# Binder design against a flavin reductase family protein

The target is a flavin reductase family protein from Eubacteriales.

Target sequence: MLKKIDVKELHENPFTLIGDDWALLGAGDKDKFNSMTVSWGGVGILWKNPVTTVYVRQSRYTKEFMDNNEYYTLTFLKDGHKKELTLLGTKSGRDIDKMNDSGLTPIEVENGITYEEAKLVFVCRKLFKNDLLKEQFVDESVFDACYPDADDFHTMYIGEITACYISE

Starting minibinder sequence: QESLEDQLERLAEEVREKLAEAGSVSEMQEVVREALEEVVELLEENGVDVSDDFGEFMDALFQIAMNVAGDDSEARRKVRGAFNSLFQ

The predicted pose of the binder on its target:
Amino acid sequence: MLKKIDVKELHENPFTLIGDDWALLGAGDKDKFNSMTVSWGGVGILWKNPVTTVYVRQSRYTKEFMDNNEYYTLTFLKDGHKKELTLLGTKSGRDIDKMNDSGLTPIEVENGITYEEAKLVFVCRKLFKNDLLKEQFVDESVFDACYPDADDFHTMYIGEITACYISE
Amino acid sequence: QESLEDQLERLAEEVREKLAEAGSVSEMQEVVREALEEVVELLEENGVDVSDDFGEFMDALFQIAMNVAGDDSEARRKVRGAFNSLFQ
Repeated sequence: MLKKIDVKELHENPFTLIGDDWALLGAGDKDKFNSMTVSWGGVGILWKNPVTTVYVRQSRYTKEFMDNNEYYTLTFLKDGHKKELTLLGTKSGRDIDKMNDSGLTPIEVENGITYEEAKLVFVCRKLFKNDLLKEQFVDESVFDACYPDADDFHTMYIGEITACYISE
Repeated sequence: QESLEDQLERLAEEVREKLAEAGSVSEMQEVVREALEEVVELLEENGVDVSDDFGEFMDALFQIAMNVAGDDSEARRKVRGAFNSLFQ
């Protein structure tokens, strides 16, 4: 069962939580929902709000959901779900029903869809988005490494964490 | 019956062949994504939980890709780009 907490009660290391454990970026409602596995992101304080930062390639189906919904969720799963994270990171919601065929159990929270298997959930209200553009890279080698074909850039989204849940 | 090790070695050879023909980051990522799906399926069919060793499989796929790239600095850069953004 998910319990609402203050984000300042968290003891997780965001580098391992995001970079190693990964998250599910979800957007939409019970009638039309999509999610994707992400291994990039951040948490912090911006404009005096606790925020998350997420990145979505322009070609991903999830971009459509991110652009057309006010809220998104970041869901961090309990141990033992790397199979589901791999599936949700490698298959497009265009090709499979991520609501029913993910191996996870979707549940509703206020302003979002998450999963029963979650250990930690951020419900986020979009505040800002911006495309990562070539001319903005101070270290051009980062751009060259990440976008060697000079296409399919990421859109960065920043969202206020409006609710934080942990599993009991 | 073919062992899990033999199945994984055959998959590694298929990945190597497909990566040798991949010309873009997007093509490399598709090969790697398909390989990860097959690894998960093979491990489940053999009763093995992928969660404990996922990083090792990612490292193995990266090494296959770097071996295919060899000493070609542009190809190696594309490999690093592909793996850096694989789930983004």

All structures and binding effects described here are computed predictions, not measurements.

## 1. Phe54Met

The binder's Phe54, in a loop, rests against the target's Trp22, Lys82 and Thr86. Phe54Met: keep or toss, binding-wise?

Keep; predicted binding improves, and this variant becomes the running best. Met54 touches only Lys82, but the binder's Met58 now meets Trp22, and its Phe87 reaches the target's Thr37. A flexible side chain may let these neighbors settle more closely.

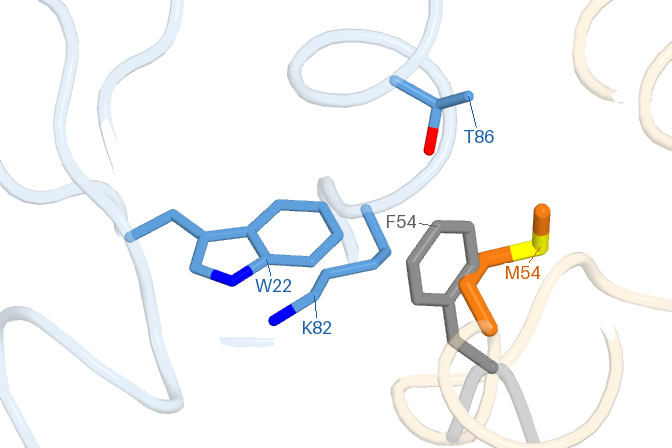
Phe54Met near the target's Trp22, Lys82 and Thr86, with the old side chain gray, the new one orange and target residues blue. Throughout, dashed lines are the polar contacts of just the one model drawn; the discussion ignores those that don't recur across predictions.

## 2. Glu44Asn + Gln88Asn

The binder's Glu44, in helix 2, forms a salt bridge with the target's Lys83. Its terminal Gln88 hydrogen-bonds to the target's Ser39, Trp40 and Arg57 and touches His154. Should I expect this pair to boost binding?

No, expect a decline. Asn88 keeps those hydrogen bonds and trades His154 for Val38, while Asn44 offers Lys83 only a hydrogen bond. Losing the charge pair is the likelier cost.

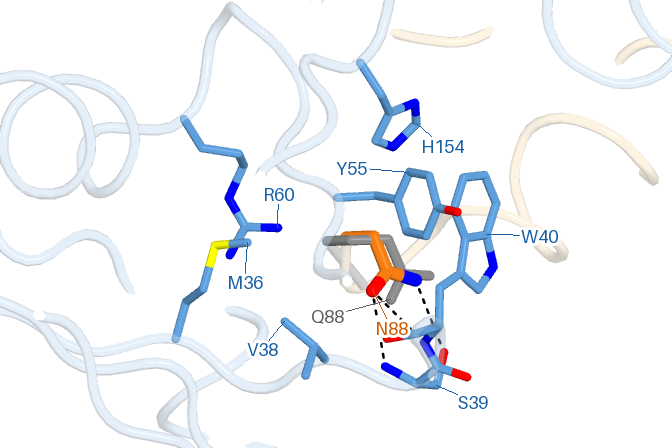
Gln88Asn among the target's Val38, Ser39, Trp40 and His154.

## 3. Met58Arg

The binder's Met58, in helix 3, lies against the target's Trp22. Does Met58Arg impair binding?

Yes, predicted binding is severely impaired, and the complex cannot be modelled with confidence. Arginine may be a poor substitute for the nonpolar contact in these particular surroundings, but no reliable structure shows why.

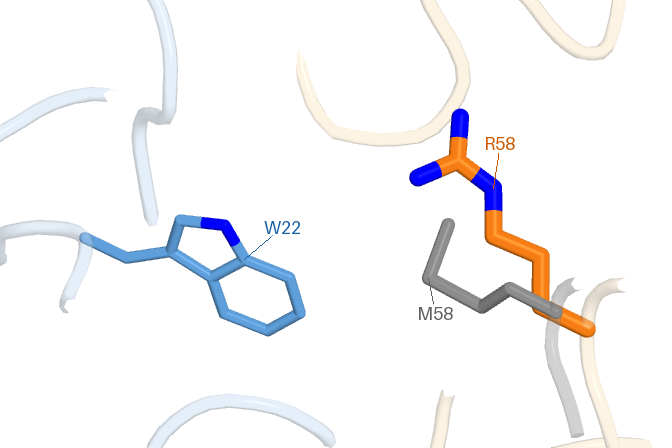
Met58Arg beside the target's Trp22.

## 4. Glu37Met + Lys78Ile + Leu86Tyr

The binder's Glu37, in helix 2, touches the target's Leu87, hydrogen-bonds to Thr90 and pairs with Lys91. Its Lys78, in helix 4, touches the target's Pro148 and pairs with Asp149, while its Leu86 grazes Arg60. Keep or toss these three?

Toss; predicted binding worsens sharply, with no dependable placement of the binder. Methionine and isoleucine cannot form the two salt bridges, a plausible cause, though the bulkier Tyr86 could also contribute.

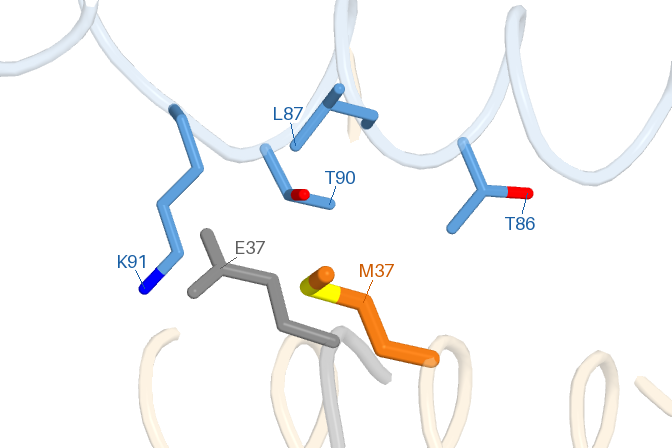
Glu37Met near the target's Leu87, Thr90 and Lys91.

## 5. Val50Gln + Lys78Asp + Asn84Phe

The binder's loop residue Val50 touches the target's Lys83, and its Lys78 pairs with Asp149. Its Asn84, in the C-terminal tail, makes a backbone hydrogen bond to the target's Trp40. Should I expect these replacements to boost binding?

No, a decline is predicted. Phe84 keeps the backbone bond and adds contact with the target's Ala145, but Gln50 loses Lys83 and Asp78 loses the salt bridge. Putting an acid near Asp149 is probably unhelpful, though the effects are not separated.

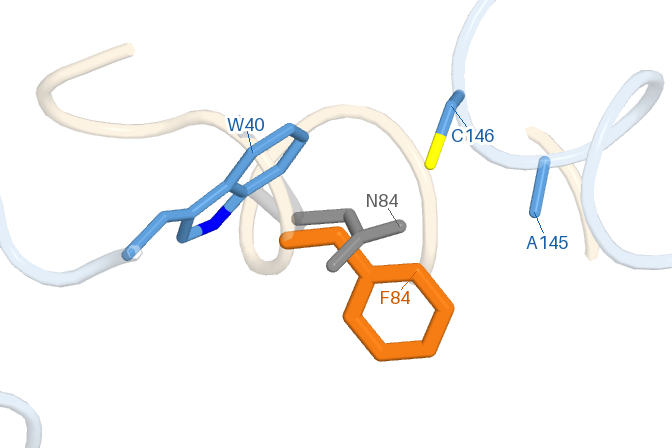
Asn84Phe near the target's Trp40, Ala145 and Cys146.

## 6. Leu36Met + Met54Gln + Ser85Gln

The binder's Leu36 touches the target's Thr90, and its Met54 touches Lys82. Its Ser85 sits against the target's Trp40 and hydrogen-bonds to Arg57. Does this combination impair binding?

Yes, heavily, according to the prediction, which yields no trustworthy complex. Gln54 makes a nonpolar position polar and Gln85 may crowd Trp40, but no single replacement can be blamed.

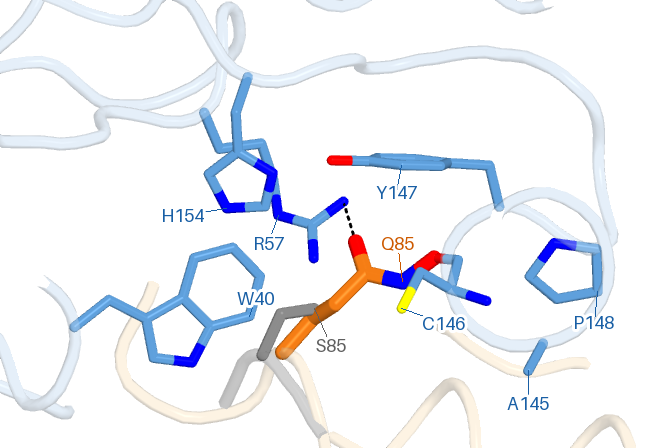
Ser85Gln near the target's Trp40, Arg57 and His154.

## 7. Gln88Asn

The binder's Gln88 bonds to the target's Ser39, Trp40 and Arg57 and touches His154. Gln88Asn alone: keep or toss?

Either. Predicted binding is essentially unaffected, so the running best stays. The shorter amide preserves the hydrogen bonds and touches Val38 instead of His154. This points to Glu44Asn as the source of variant 2's decline.

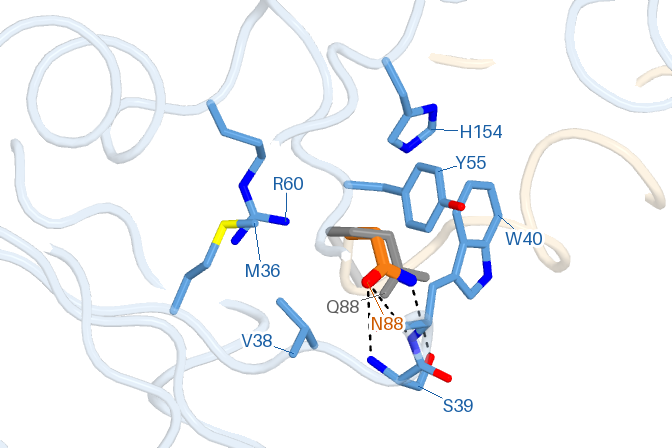
Gln88Asn beside the target's Val38, Ser39, Trp40 and His154.

## 8. Asn84Phe + Gln88Asn

The binder's Asn84 meets the target's Trp40 through its backbone, and its Gln88 bonds to Ser39, Trp40 and Arg57. Should I expect this pair to boost binding?

Yes, a boost is predicted, and both replacements enter the running best. Phe84 lies against the target's Trp40 and Cys146, and Asn88 adds a bond to the backbone of Tyr55. Since Asn88 alone is neutral, the ring probably supplies the gain by covering nonpolar surface, perhaps with help from Asn88. That shifts suspicion in variant 5 toward Gln50 and Asp78.

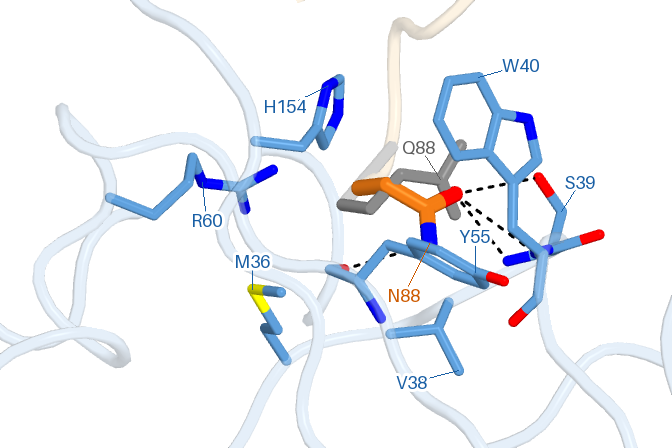
Gln88Asn near the target's Val38, Ser39, Trp40 and Tyr55.

## 9. Arg33Leu + Ser51Ala + Phe87Tyr

The binder's Arg33 touches the target's Thr90 and sits near the like-charged Arg60, while its Ser51 skims Gly80 and Lys82. Its Phe87 nestles against the target's Trp22, Thr37 and Gly89, with a backbone bond to Arg60. Does this trio impair binding?

Yes, modelled binding is impaired. Leu33 still touches Thr90, and Ala51 remains peripheral. Tyr87 bonds to the backbone of the target's Thr86 but loses Gly89 and Arg60. Its hydroxyl may displace the ring, outweighing any relief from charge repulsion.

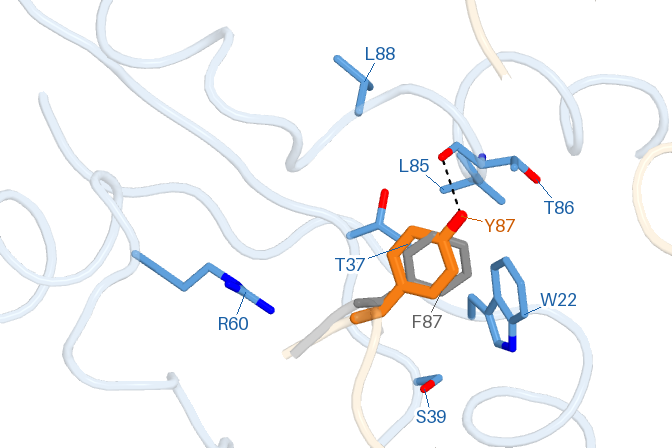
Phe87Tyr near the target's Trp22, Thr37, Arg60 and Thr86.

## 10. Val50Trp + Phe84Met + Asn88Glu

The binder's Val50 touches the target's Lys83, and its Phe84 covers Trp40 and Cys146. Its Asn88 bonds to the target's Ser39, Trp40, Tyr55 and Arg57. Keep or toss this set?

Toss; computed binding worsens. Trp50 reaches Lys82 as well as Lys83. Met84 touches Ala145 and Cys146 but meets Trp40 only through a backbone bond, and Glu88 loses the Tyr55 bond. Giving up the ring against Trp40 may matter, though no replacement is isolated.

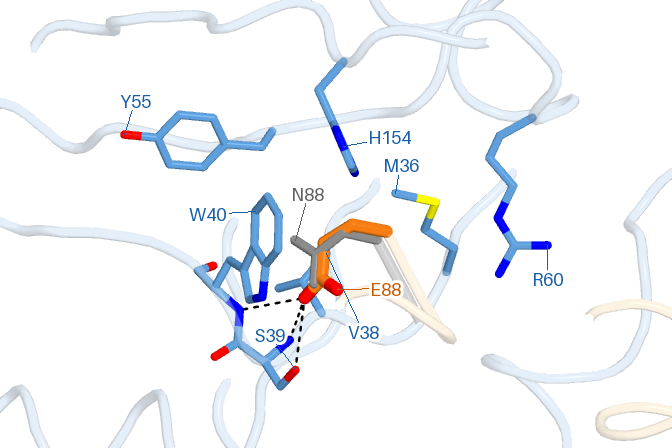
Asn88Glu among the target's Val38, Ser39, Trp40 and Tyr55.

## 11. Ser85Asp + Asn88Arg

The binder's Ser85 touches the target's Trp40, and its Asn88 bonds to the backbone of Ser39, Trp40, Tyr55 and Arg57. Should I expect this pair to boost binding?

No, expect no real change; the running best stands. The tail rearranges, with Arg88 moving to the target's Arg60, Gly89, Thr90, Ser92 and Lys98. Asp85 keeps Trp40 and bonds to Arg57, Arg60 and His154, apparently compensating for the contacts given up.

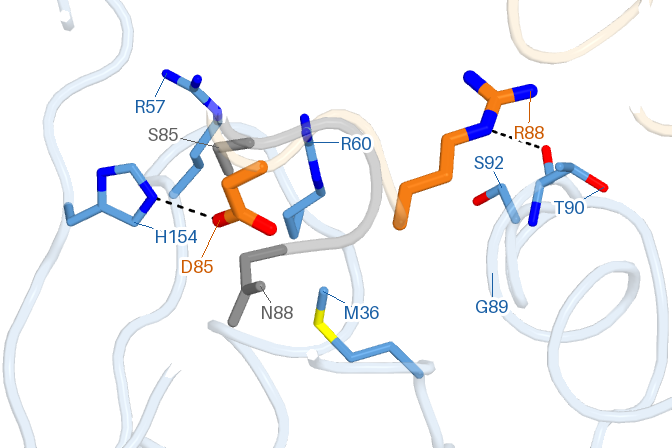
Asn88Arg + Ser85Asp near the target's Arg57, Arg60, Thr90 and His154, with the old binder laid onto the new pose.

## 12. Glu37Thr + Ser51Asp + Met58Arg

The binder's Glu37 touches the target's Leu87, bonds to Thr90 and pairs with Lys91. Its Ser51 brushes Gly80 and Lys82, and its Met58 touches Trp22. Do these replacements impair binding?

No, they improve predicted binding, and all three join the running best. Thr37 keeps the Thr90 bond and still touches Leu87 and Lys91, while the binder's Glu41 takes over the salt bridge. Asp51 only grazes Lys82. Arg58 has no lasting target contact, but the binder's Asp53 now meets Trp22. These handovers may help, yet the contacts do not fully explain why Arg58 is tolerated here and not in variant 3.

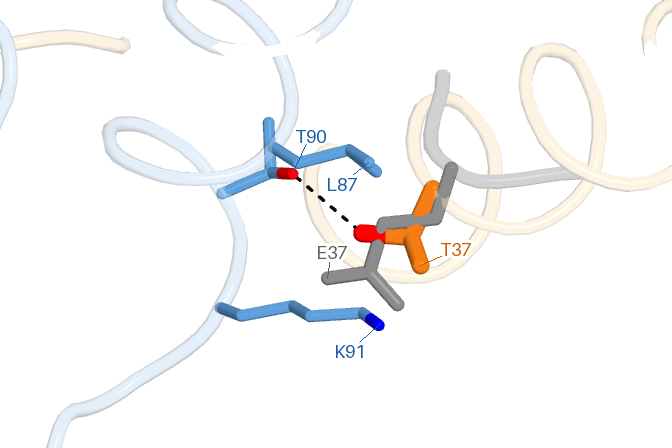
Glu37Thr against the target's Leu87, Thr90 and Lys91.

## 13. Glu9Gln + Val32Leu + Leu86Ser

The binder's Glu9 and Val32, in helices 1 and 2, make no consistent target contact. Its Leu86 lightly touches the target's Arg60 and Gly89. Keep or toss these three?

Keep; predicted binding improves, giving a new running best. Gln9 and Leu32 stay off the target, and Ser86 just reaches its Ser39. The binder's Asn88 gains bonds to Tyr55 and His154, though it loses a backbone-to-backbone bond with Arg57. A smaller residue 86 may help the tail settle, but the contacts leave the cause open.

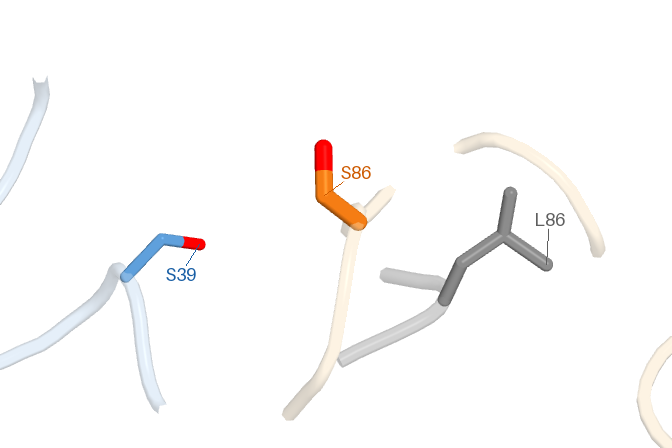
Leu86Ser near the target's Ser39.

## 14. Thr37Tyr + Glu41Asp + Ser85Gly

The binder's Thr37 touches the target's Leu87 and Lys91 and bonds to Thr90. Its Glu41 pairs with Lys91, and its Ser85 rests on Trp40. Should I expect this combination to boost binding?

No, expect a steep decline. Tyr37 keeps Leu87 and Lys91 but loses the Thr90 bond. The shorter Asp41 no longer reaches Lys91, and Gly85 scarcely meets Trp40. Each loss could contribute.

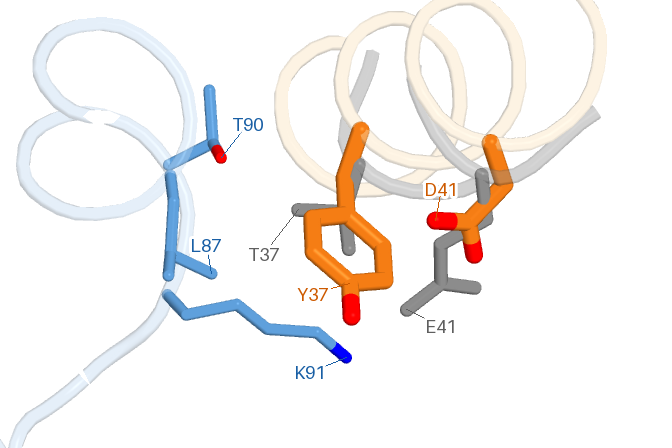
Thr37Tyr + Glu41Asp near the target's Leu87, Thr90 and Lys91.

## 15. Thr37Tyr + Val40Ile + Ser85Gly

The binder's Thr37 bonds to the target's Thr90, and its Ser85 touches Trp40. Its Val40, in helix 2, fits against the target's Lys83, Thr86 and Leu87. Does this set impair binding?

Yes, predicted binding is greatly impaired. The Thr90 bond disappears again, Gly85 barely reaches Trp40, and Ile40 loses Leu87. The binder's Glu34 replaces Glu41 as the partner of Lys91. Tyr37 and Gly85, shared with variant 14, are the leading suspects, but cannot be told apart.

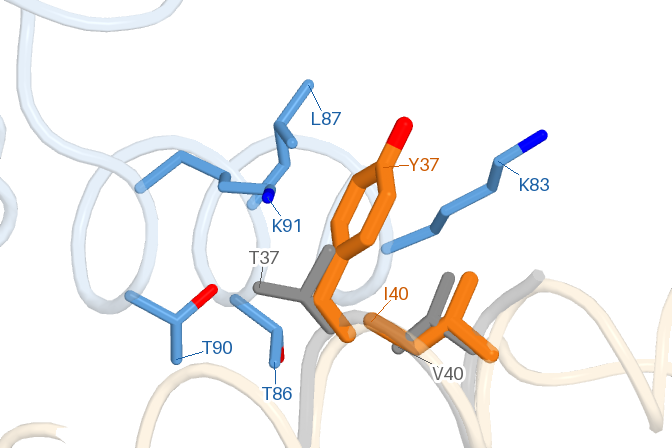
Thr37Tyr + Val40Ile near the target's Lys83, Thr86, Leu87, Thr90 and Lys91.

## What the target wants from a binder

Variant 13 is the best overall, with a confidently modelled interface and far better predicted binding than the start. It carries Glu9Gln + Val32Leu + Glu37Thr + Ser51Asp + Phe54Met + Met58Arg + Asn84Phe + Leu86Ser + Gln88Asn.

Final sequence: QESLEDQLQRLAEEVREKLAEAGSVSEMQEVLREALTEVVELLEENGVDVDDDMGEFRDALFQIAMNVAGDDSEARRKVRGAFFSSFN

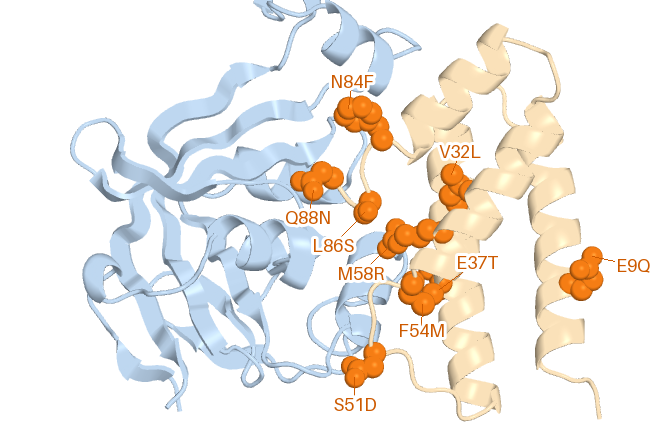
The final complex, with the target pale blue, the binder pale orange and side chains that differ from the start as orange spheres.

Along binder helix 2, the predictions favor compact Val40 against the target's Lys83, Thr86 and Leu87, and a hydrogen-bonding residue such as threonine at 37, facing Thr90. They favor glutamates at 41 and 44 for the target's Lys91 and Lys83. Elsewhere on the binder, they favor methionine over phenylalanine at 54, and retain Val25 and the positive Lys78 near the target's Asp149.

In the binder's tail, they favor phenylalanine at 84 over the target's Trp40 and Cys146, and at 87 against its Trp22. Position 85 suits a small polar side chain, and an amide at 88 suits the backbone of the target's Ser39, Trp40 and Tyr55, although Asp85 with Arg88 offers a comparable alternative.

The predictions disfavor leaving these target lysines or Asp149 without charged partners, and binders with methionine or tyrosine at 37, or glycine or glutamine at 85. Most of these warnings come from combined replacements, and Arg58 shows how strongly a predicted effect can depend on the rest of the binder.